Reshaping a minibinder against restriction endonuclease subunit S

A phenylalanine on a loop of bacterial restriction endonuclease subunit S marked the site, its aromatic ring met by both helices of a 71-residue minibinder. All structures and binding effects described here were computed, not measured.

Target sequence: MDNSFANRAKIEALKAGATFNNNELCNLFQCSPQGGMRRSRRTNTLVLIRDYTGFNPYDDRWKEDVLLYTGMGLVGDQYFNTAQNKTLYFSGSSTIGIHLFERKNRVYTYVGKVVLAAKPYYGRQSDSMGKDRQVCIFPLRLKKNENDKGYIVEG

Starting binder: DIEKIFKDLFKDFFDHFMQYAIEVFNGLSDDPDKSIPDVPPTPEQEKKLLEFFKVNFGKFLELFEEAVEKQ

A model of the two together, with the target as the first chain:
């Protein structure tokens, strides 16, 4: 059953610190139950998950109020023109809402709405096979108000 | 509780493996409804899945041993 209008209202009412299991998160956002970057066209959202499990190959770091978030792709090089990396790269010029969660001990805790804080760039990290590779780095910060689009990448 | 430690870590490992399996079968995709197709993997896909499993199951065993030692 498609509850996208009701779900959008519930999503807009989310408060920092709200907790979900994976099924609850996926049902609310109408997104994939897998991965760290989960788009939903039905709710016009991109869910980002900062994962604290020992299997996460992404070296995501807060530097003060900016999260340096690693793009999607478990093995090999990542590129800005691929899948949800592209969605996030151009998010400042779209209407998509970006929602950050942190996962620990299989509990997903809502952090808030985020936007690009600066231009995304390429970096180097190990992949899930332990091999050095190119990654996408997305500087993110909390969205200040509904008019805040964050950094807008041209193109 | 060793059983709980095992179950929680194995679920995390399995989630990680399934995420990779989706990437192997479907590529990186923005489709929220994509799942693993109901067909056998190609030899190349099977090799990727096996190699990933070996590395990450090894990581699972290391994490399990560490968690048990902290009990």

That phenylalanine was target F55. The binder's first helix also lay against target L74, R103 and R106, its connecting loop reached target R39 and R41, and its second helix covered target V75, S128 and M129. Each variant carried mutations in the binder and was compared with its parent, the best design up to that point.

Binding was assessed for H16Y+Y20N+D33Q, and was predicted to be far weaker than the parent's. In the first helix, H16 had hydrogen-bonded to target S128 and the backbone of target F55, while Y20 had rested on target L74 and V75. Loop residue D33 had no steady partner. The variant could not be placed reliably, so crowding at position 16 and lost nonpolar surface at 20 remained conjectures.

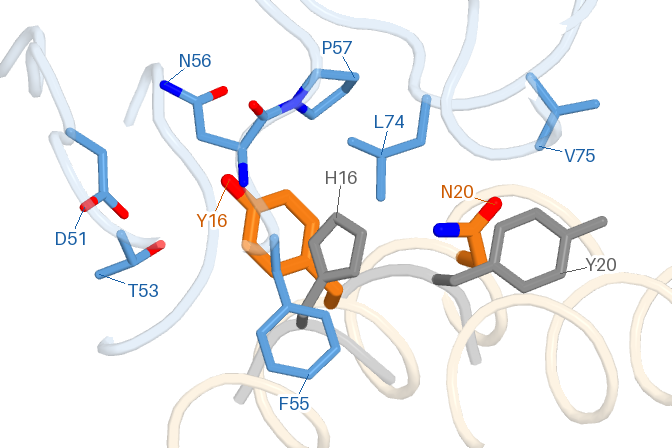
H16Y and Y20N near target F55, L74 and V75, with old side chains gray, new ones orange and target residues blue. Throughout, dashed lines are the polar contacts of just the one model drawn; the description keeps to bonds found in a majority of the models.

D15A+E23Q+F52L was evaluated, and the prediction was strongly unfavorable. Binder D15 had formed salt bridges with target R103 and R106, E23 had bonded to the backbone of target L74, and F52 had covered target V75, S128 and M129. Alanine cannot pair with arginine, and leucine offers less surface than phenylalanine, but no dependable pose emerged to show which mattered.

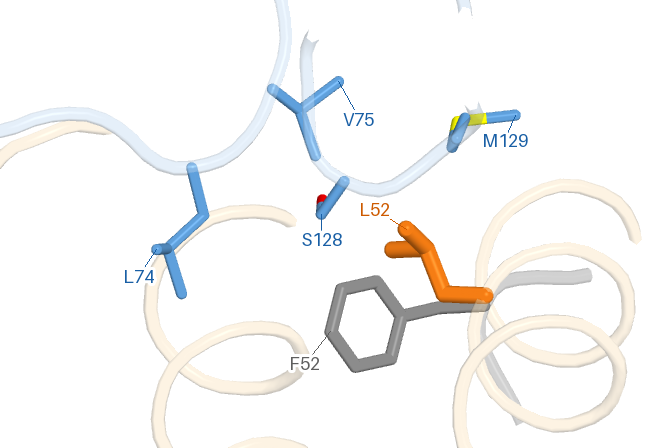
F52L beside target L74, V75, S128 and M129.

The D12Q+D15Y+F52I variant was expected to bind far less tightly than the parent. It removed both first-helix aspartates facing target R103 and R106, along with the second-helix ring at 52. Leaving those arginines without acidic partners was a plausible cost, although the variant's placement was too uncertain to confirm it.

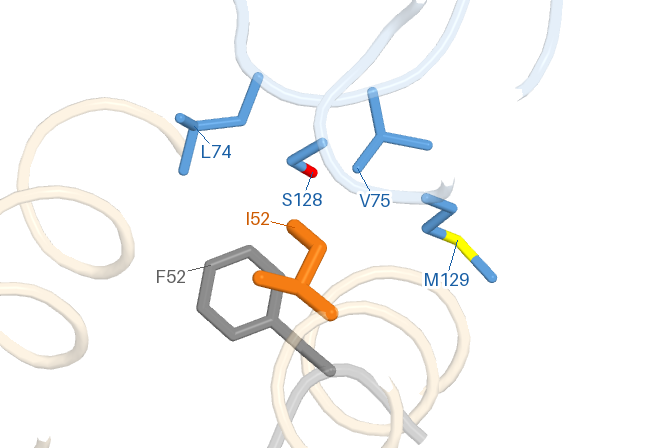
F52I beside target L74, V75, S128 and M129.

For P32F+E51M, modelled binding was about as strong as the parent's. The new loop phenylalanine lay against target S32 and M72, where proline had only grazed the surface, and binder K59 gained a hydrogen bond to the backbone of target G54. Position 51 still scarcely reached target M129. The added contacts brought no clear benefit, and the parent was kept.

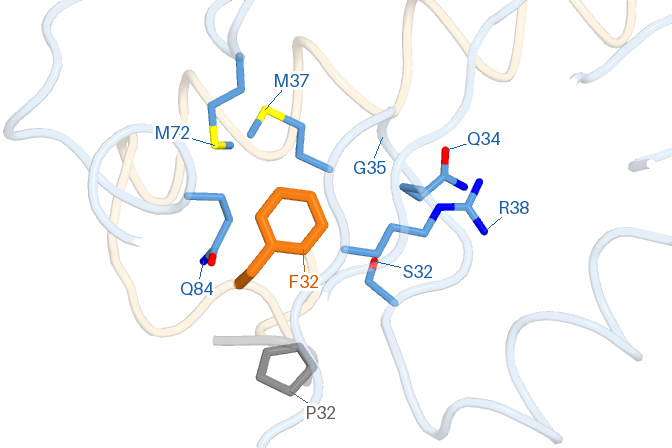
P32F near target S32, Q34 and M72.

The computed call on E23D+D33N was neutral. Aspartate, one carbon shorter than glutamate, lost the hydrogen bond to the backbone of target L74 and most of the packing there, suggesting that these contacts contributed little. Binder position 33 remained without a steady partner, and neither mutation was retained.

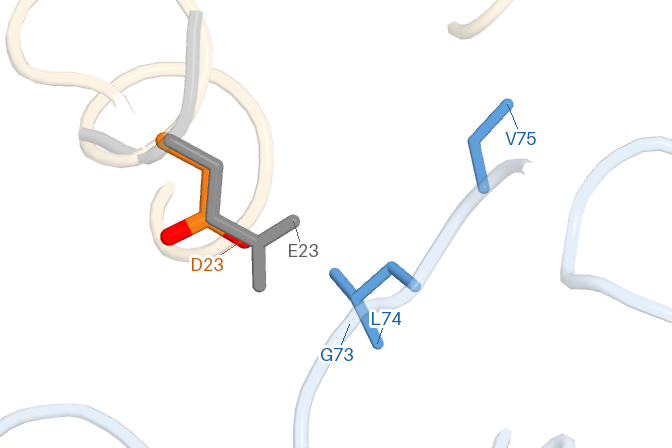
E23D beside target G73, L74 and V75.

D33S+F60R was predicted to hold the target far less tightly than the parent. Serine 33 made no lasting contact. Arginine 60, on the second helix, still lay against target F55, but put a charge where a nonpolar ring had been, making it the likelier cause. Binder D12 also lost its packing on target F55 and its salt bridge to target R103, and new hydrogen bonds from binder K11 and D12 apparently did not compensate.

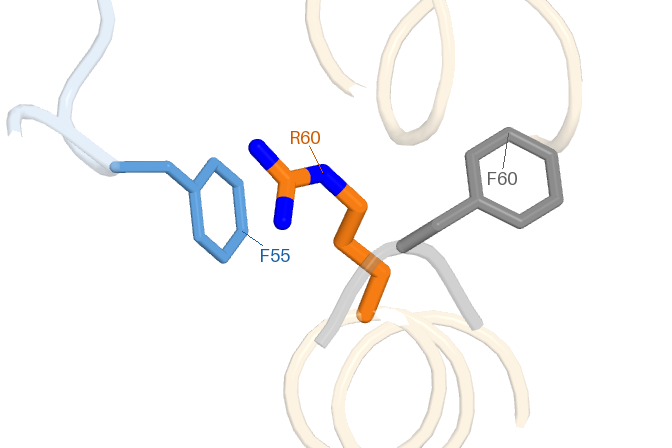
F60R beside target F55.

When P32V+D33E was assessed, predicted binding roughly matched the parent's. Valine gave up proline's faint contacts with target S32, R39 and R41, and glutamate 33 found no steady partner despite its longer reach. Neither loop residue engaged the target, and the parent stayed.

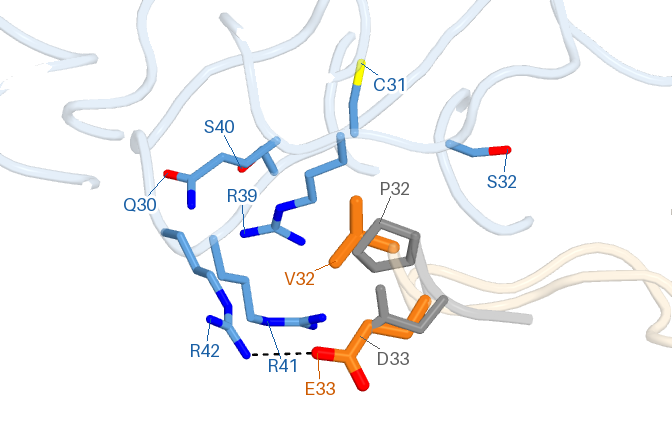
P32V and D33E near target S32, R39 and R41.

Evaluation of D15Q+K59Y+F60V gave a strongly unfavorable prediction. Glutamine 15 offered only a hydrogen bond to target R103 in place of salt bridges to target R103 and R106, although binder D8 picked up the latter arginine. Tyrosine 59 and valine 60 both still touched target F55. The lost charge and valine's small surface were reasonable suspects, but their effects could not be separated from tyrosine's.

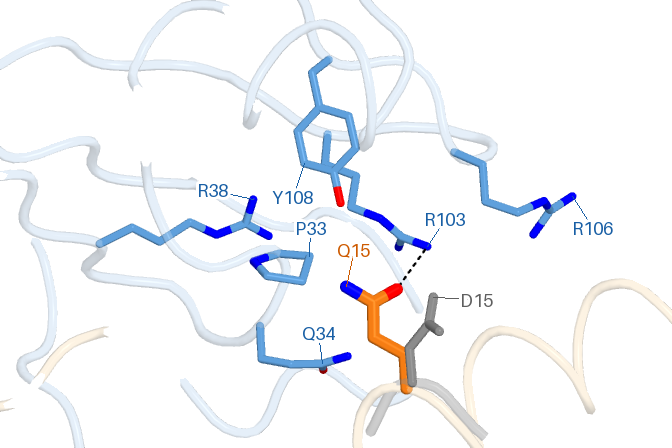
D15Q near target R103, R106 and Y108.

The D30E+F52N variant was expected to bind much more loosely than the parent. Loop residue D30 had paired with target R39 and R41, whereas the longer glutamate paired with target K86: keeping the charge did not keep the partners. Asparagine 52 touched target M129 but no longer V75 or S128, and binder H16 and N56 lost their hydrogen bonds to target S128. Both regions probably suffered.

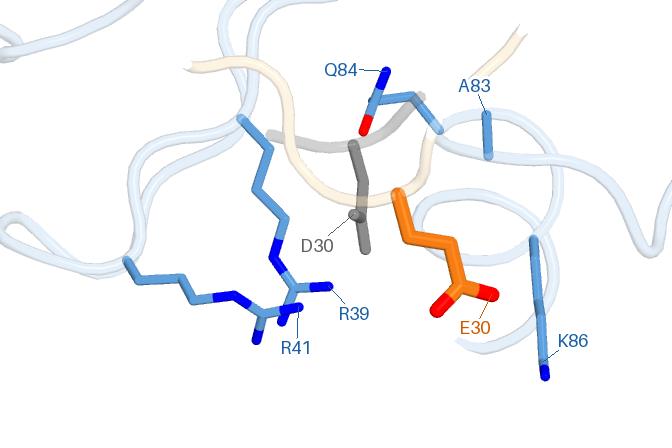
D30E among target R39, R41, A83 and K86.

Binding of M18N+E23M+D30H was computed to be weaker than the parent's. Histidine 30 lay against target M72, giving up the salt bridges to target R39 and R41. Methionine 23 lost the hydrogen bond to target L74, and position 18 stayed at the fringe of target Q34. Since E23D had shed the same bond without apparent cost, the missing acid at 30 seemed the better explanation.

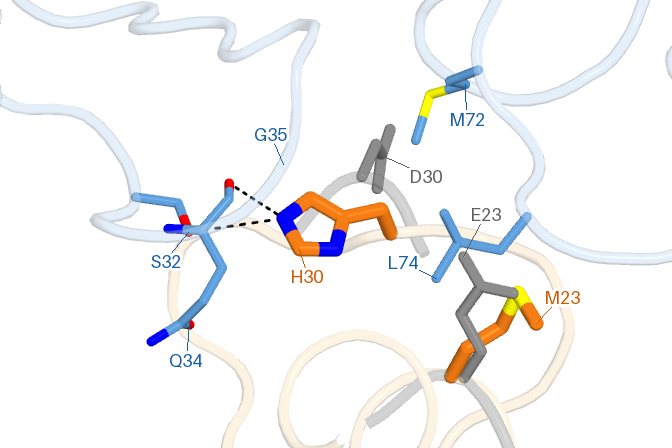
D30H and E23M near target M72 and L74, with the old binder laid onto the new pose.

I22L+S29T was evaluated, and its predicted effect was neutral. Leucine 22 sat against target Q34 as its isomer had, and threonine 29 in the loop only brushed target A83 and Q84. These conservative mutations changed little and were not carried forward.

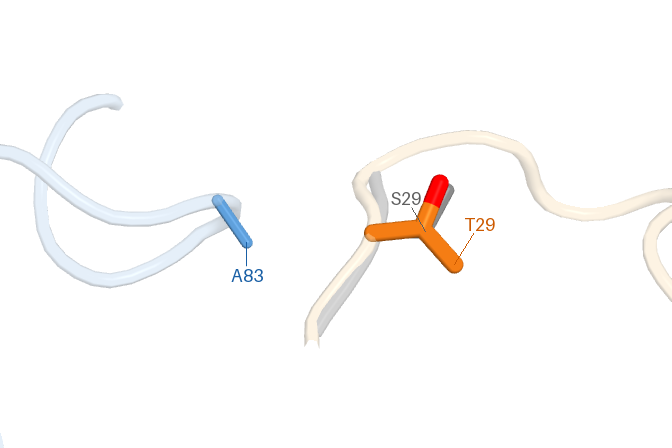
S29T beside target A83.

S29F+F60L was expected to bind about as tightly as the parent. Even a large ring at 29 only skimmed target A83 and Q84. Leucine 60 maintained the contact with target F55, which, beside the arginine and valine variants, suggested that a sizeable nonpolar side chain sufficed there without being aromatic. The starting design remained the parent.

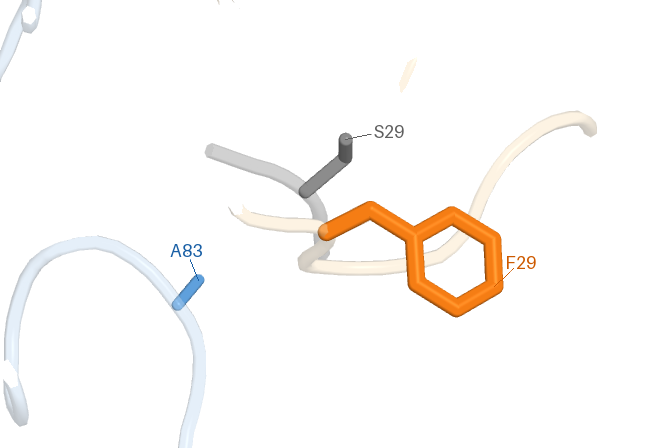
S29F beside target A83.

Binding was assessed for P32D+K34P, and was predicted to be stronger than the parent's. Aspartate 32 formed a salt bridge with target R41, hydrogen-bonded to its backbone and packed against target S40 and R41, while its own backbone bonded to that of target S32. An acid plausibly suited this basic patch as phenylalanine and valine had not. Proline 34 hardly met the target but may have helped by stiffening the loop. Both mutations passed into the new parent.

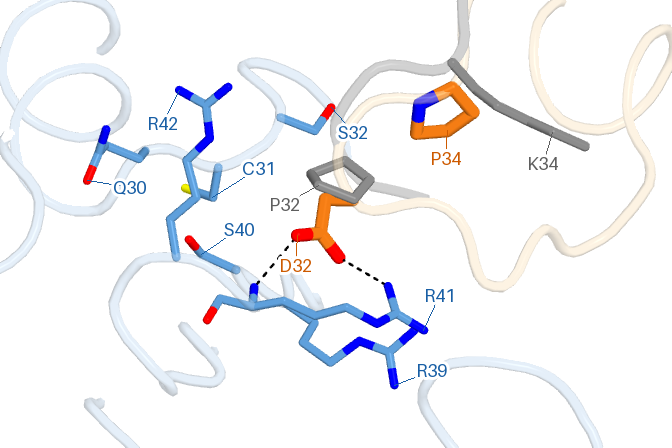
P32D and K34P near target S32, R39, S40 and R41.

For E23K+P34A+F52W, the computed call was strongly unfavorable. The mutations reversed a charge beside target G73 and L74, removed the new proline, and enlarged the ring facing target V75, S128 and M129. Tryptophan may have fitted poorly, but without a trustworthy pose the cause stayed open.

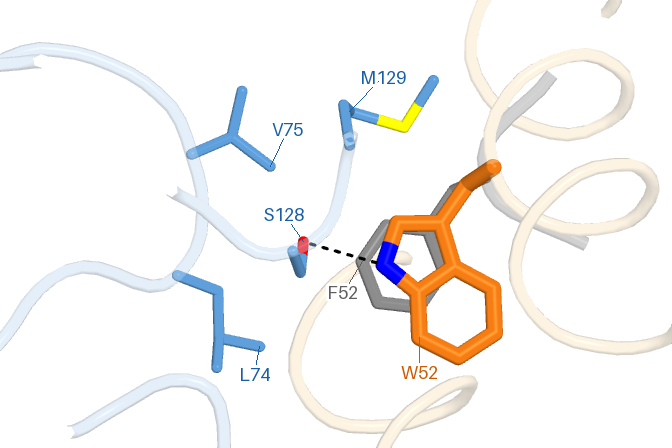
F52W beside target L74, V75, S128 and M129.

I22E+N56Y+L63F was predicted to bind far less tightly than the parent. Glutamate 22 still met target Q34, phenylalanine 63 still met target G54 and F55, and tyrosine 56 kept the bond to the backbone of target S128 while adding packing there and on target F55. However, binder D12, H16 and F52 lost contacts with target T53, S128 and V75, respectively. The bulkier second helix may have displaced its neighbors.

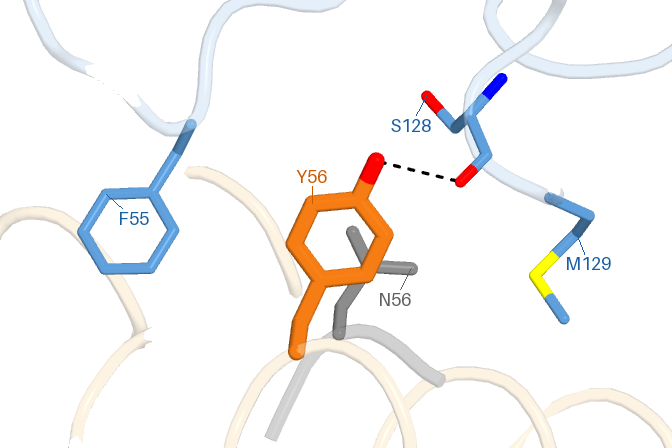
N56Y beside target F55, S128 and M129.

With F13I+D30G+D32E, modelled binding was weaker than the parent's. Isoleucine 13 still touched target F55, and glutamate 32 preserved the salt bridge to target R41, though not the backbone bond to target S32. Glycine 30 lost the salt bridges to target R39 and R41 and probably loosened the loop, hinting that an acid at 32 could not replace the one at 30.

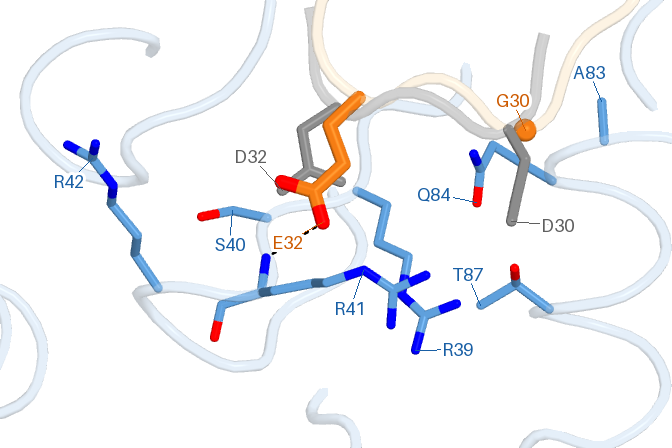
D32E and D30G near target R39, S40, R41 and Q84.

H16I+Q19E+D33N was evaluated, and the prediction was favorable. Isoleucine 16 gave up histidine's hydrogen bonds but stayed against target F55 and L74, nonpolar neighbors that may suit it better. Glutamate 19 lay on target G35 and L74 as glutamine had. Asparagine 33 settled against target S32, and binder D32 gained packing on target R39, although the loop lost some backbone hydrogen bonds. No single mutation could be credited, and all three entered the new parent.

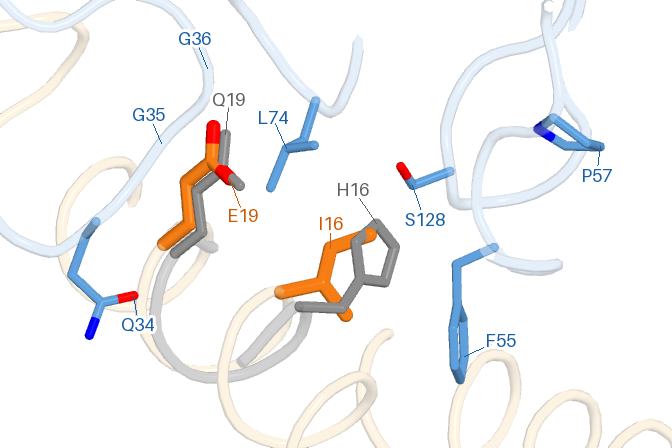
Q19E and H16I near target G35, F55, L74 and S128.

The F25M+V39T variant was expected to bind about as tightly as the parent. Neither position, in the first helix and loop respectively, touched the target steadily before or after. Binder E23 and D30 gained contacts elsewhere without evident benefit, and the parent was kept.

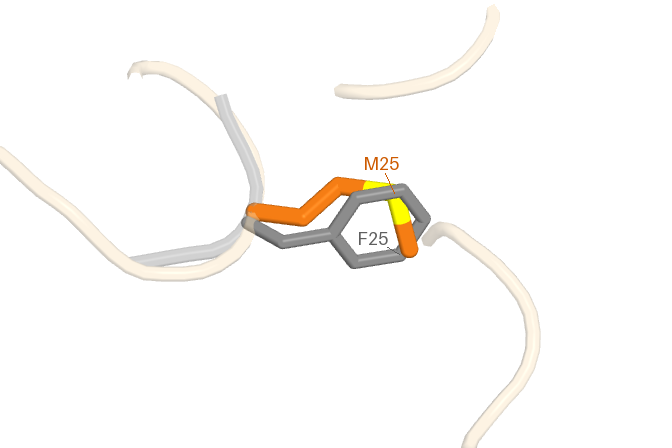
F25M, with no target residue close enough to be drawn.

The best design overall therefore carried H16I+Q19E+P32D+D33N+K34P. It was predicted to bind far better than the starting binder, and its interface was modelled with confidence.

Final binder: DIEKIFKDLFKDFFDIFMEYAIEVFNGLSDDDNPSIPDVPPTPEQEKKLLEFFKVNFGKFLELFEEAVEKQ

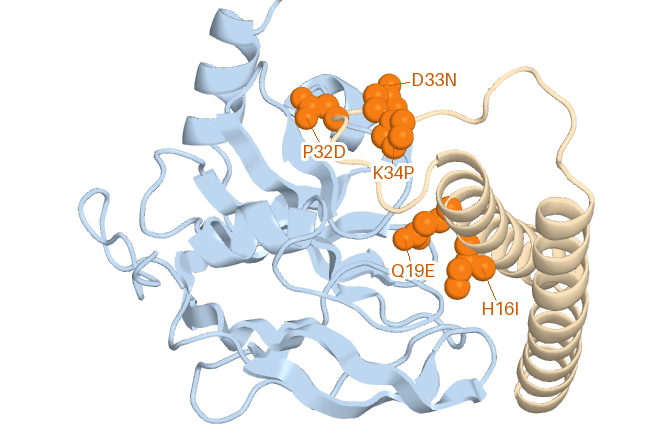
The final complex, with the target pale blue, the binder pale orange and side chains that differ from the start as orange spheres.

The predictions favored a nonpolar center flanked by acids, though every lesson came from mutations made in groups. At the center, binder F13, I16, F60 and L63 surrounded target F55, with leucine also tolerated at 60. Binder Y20 covered target L74 and V75, and F52 covered target V75, S128 and M129. On one flank, binder D12 and D15 paired with target R103 and R106. On the other, binder D30 and D32 paired with target R39 and R41, in a loop that continued through N33 and P34.

The predictions went against every variant that replaced binder F52, D15 or D30, and against those that put arginine or valine at 60 or added bulk at 56 and 63 together. Peripheral positions such as 25, 29, 39 and 51 accepted change without reward. The favored designs kept the nonpolar packing and offered short acidic side chains to both of the target's arginine patches.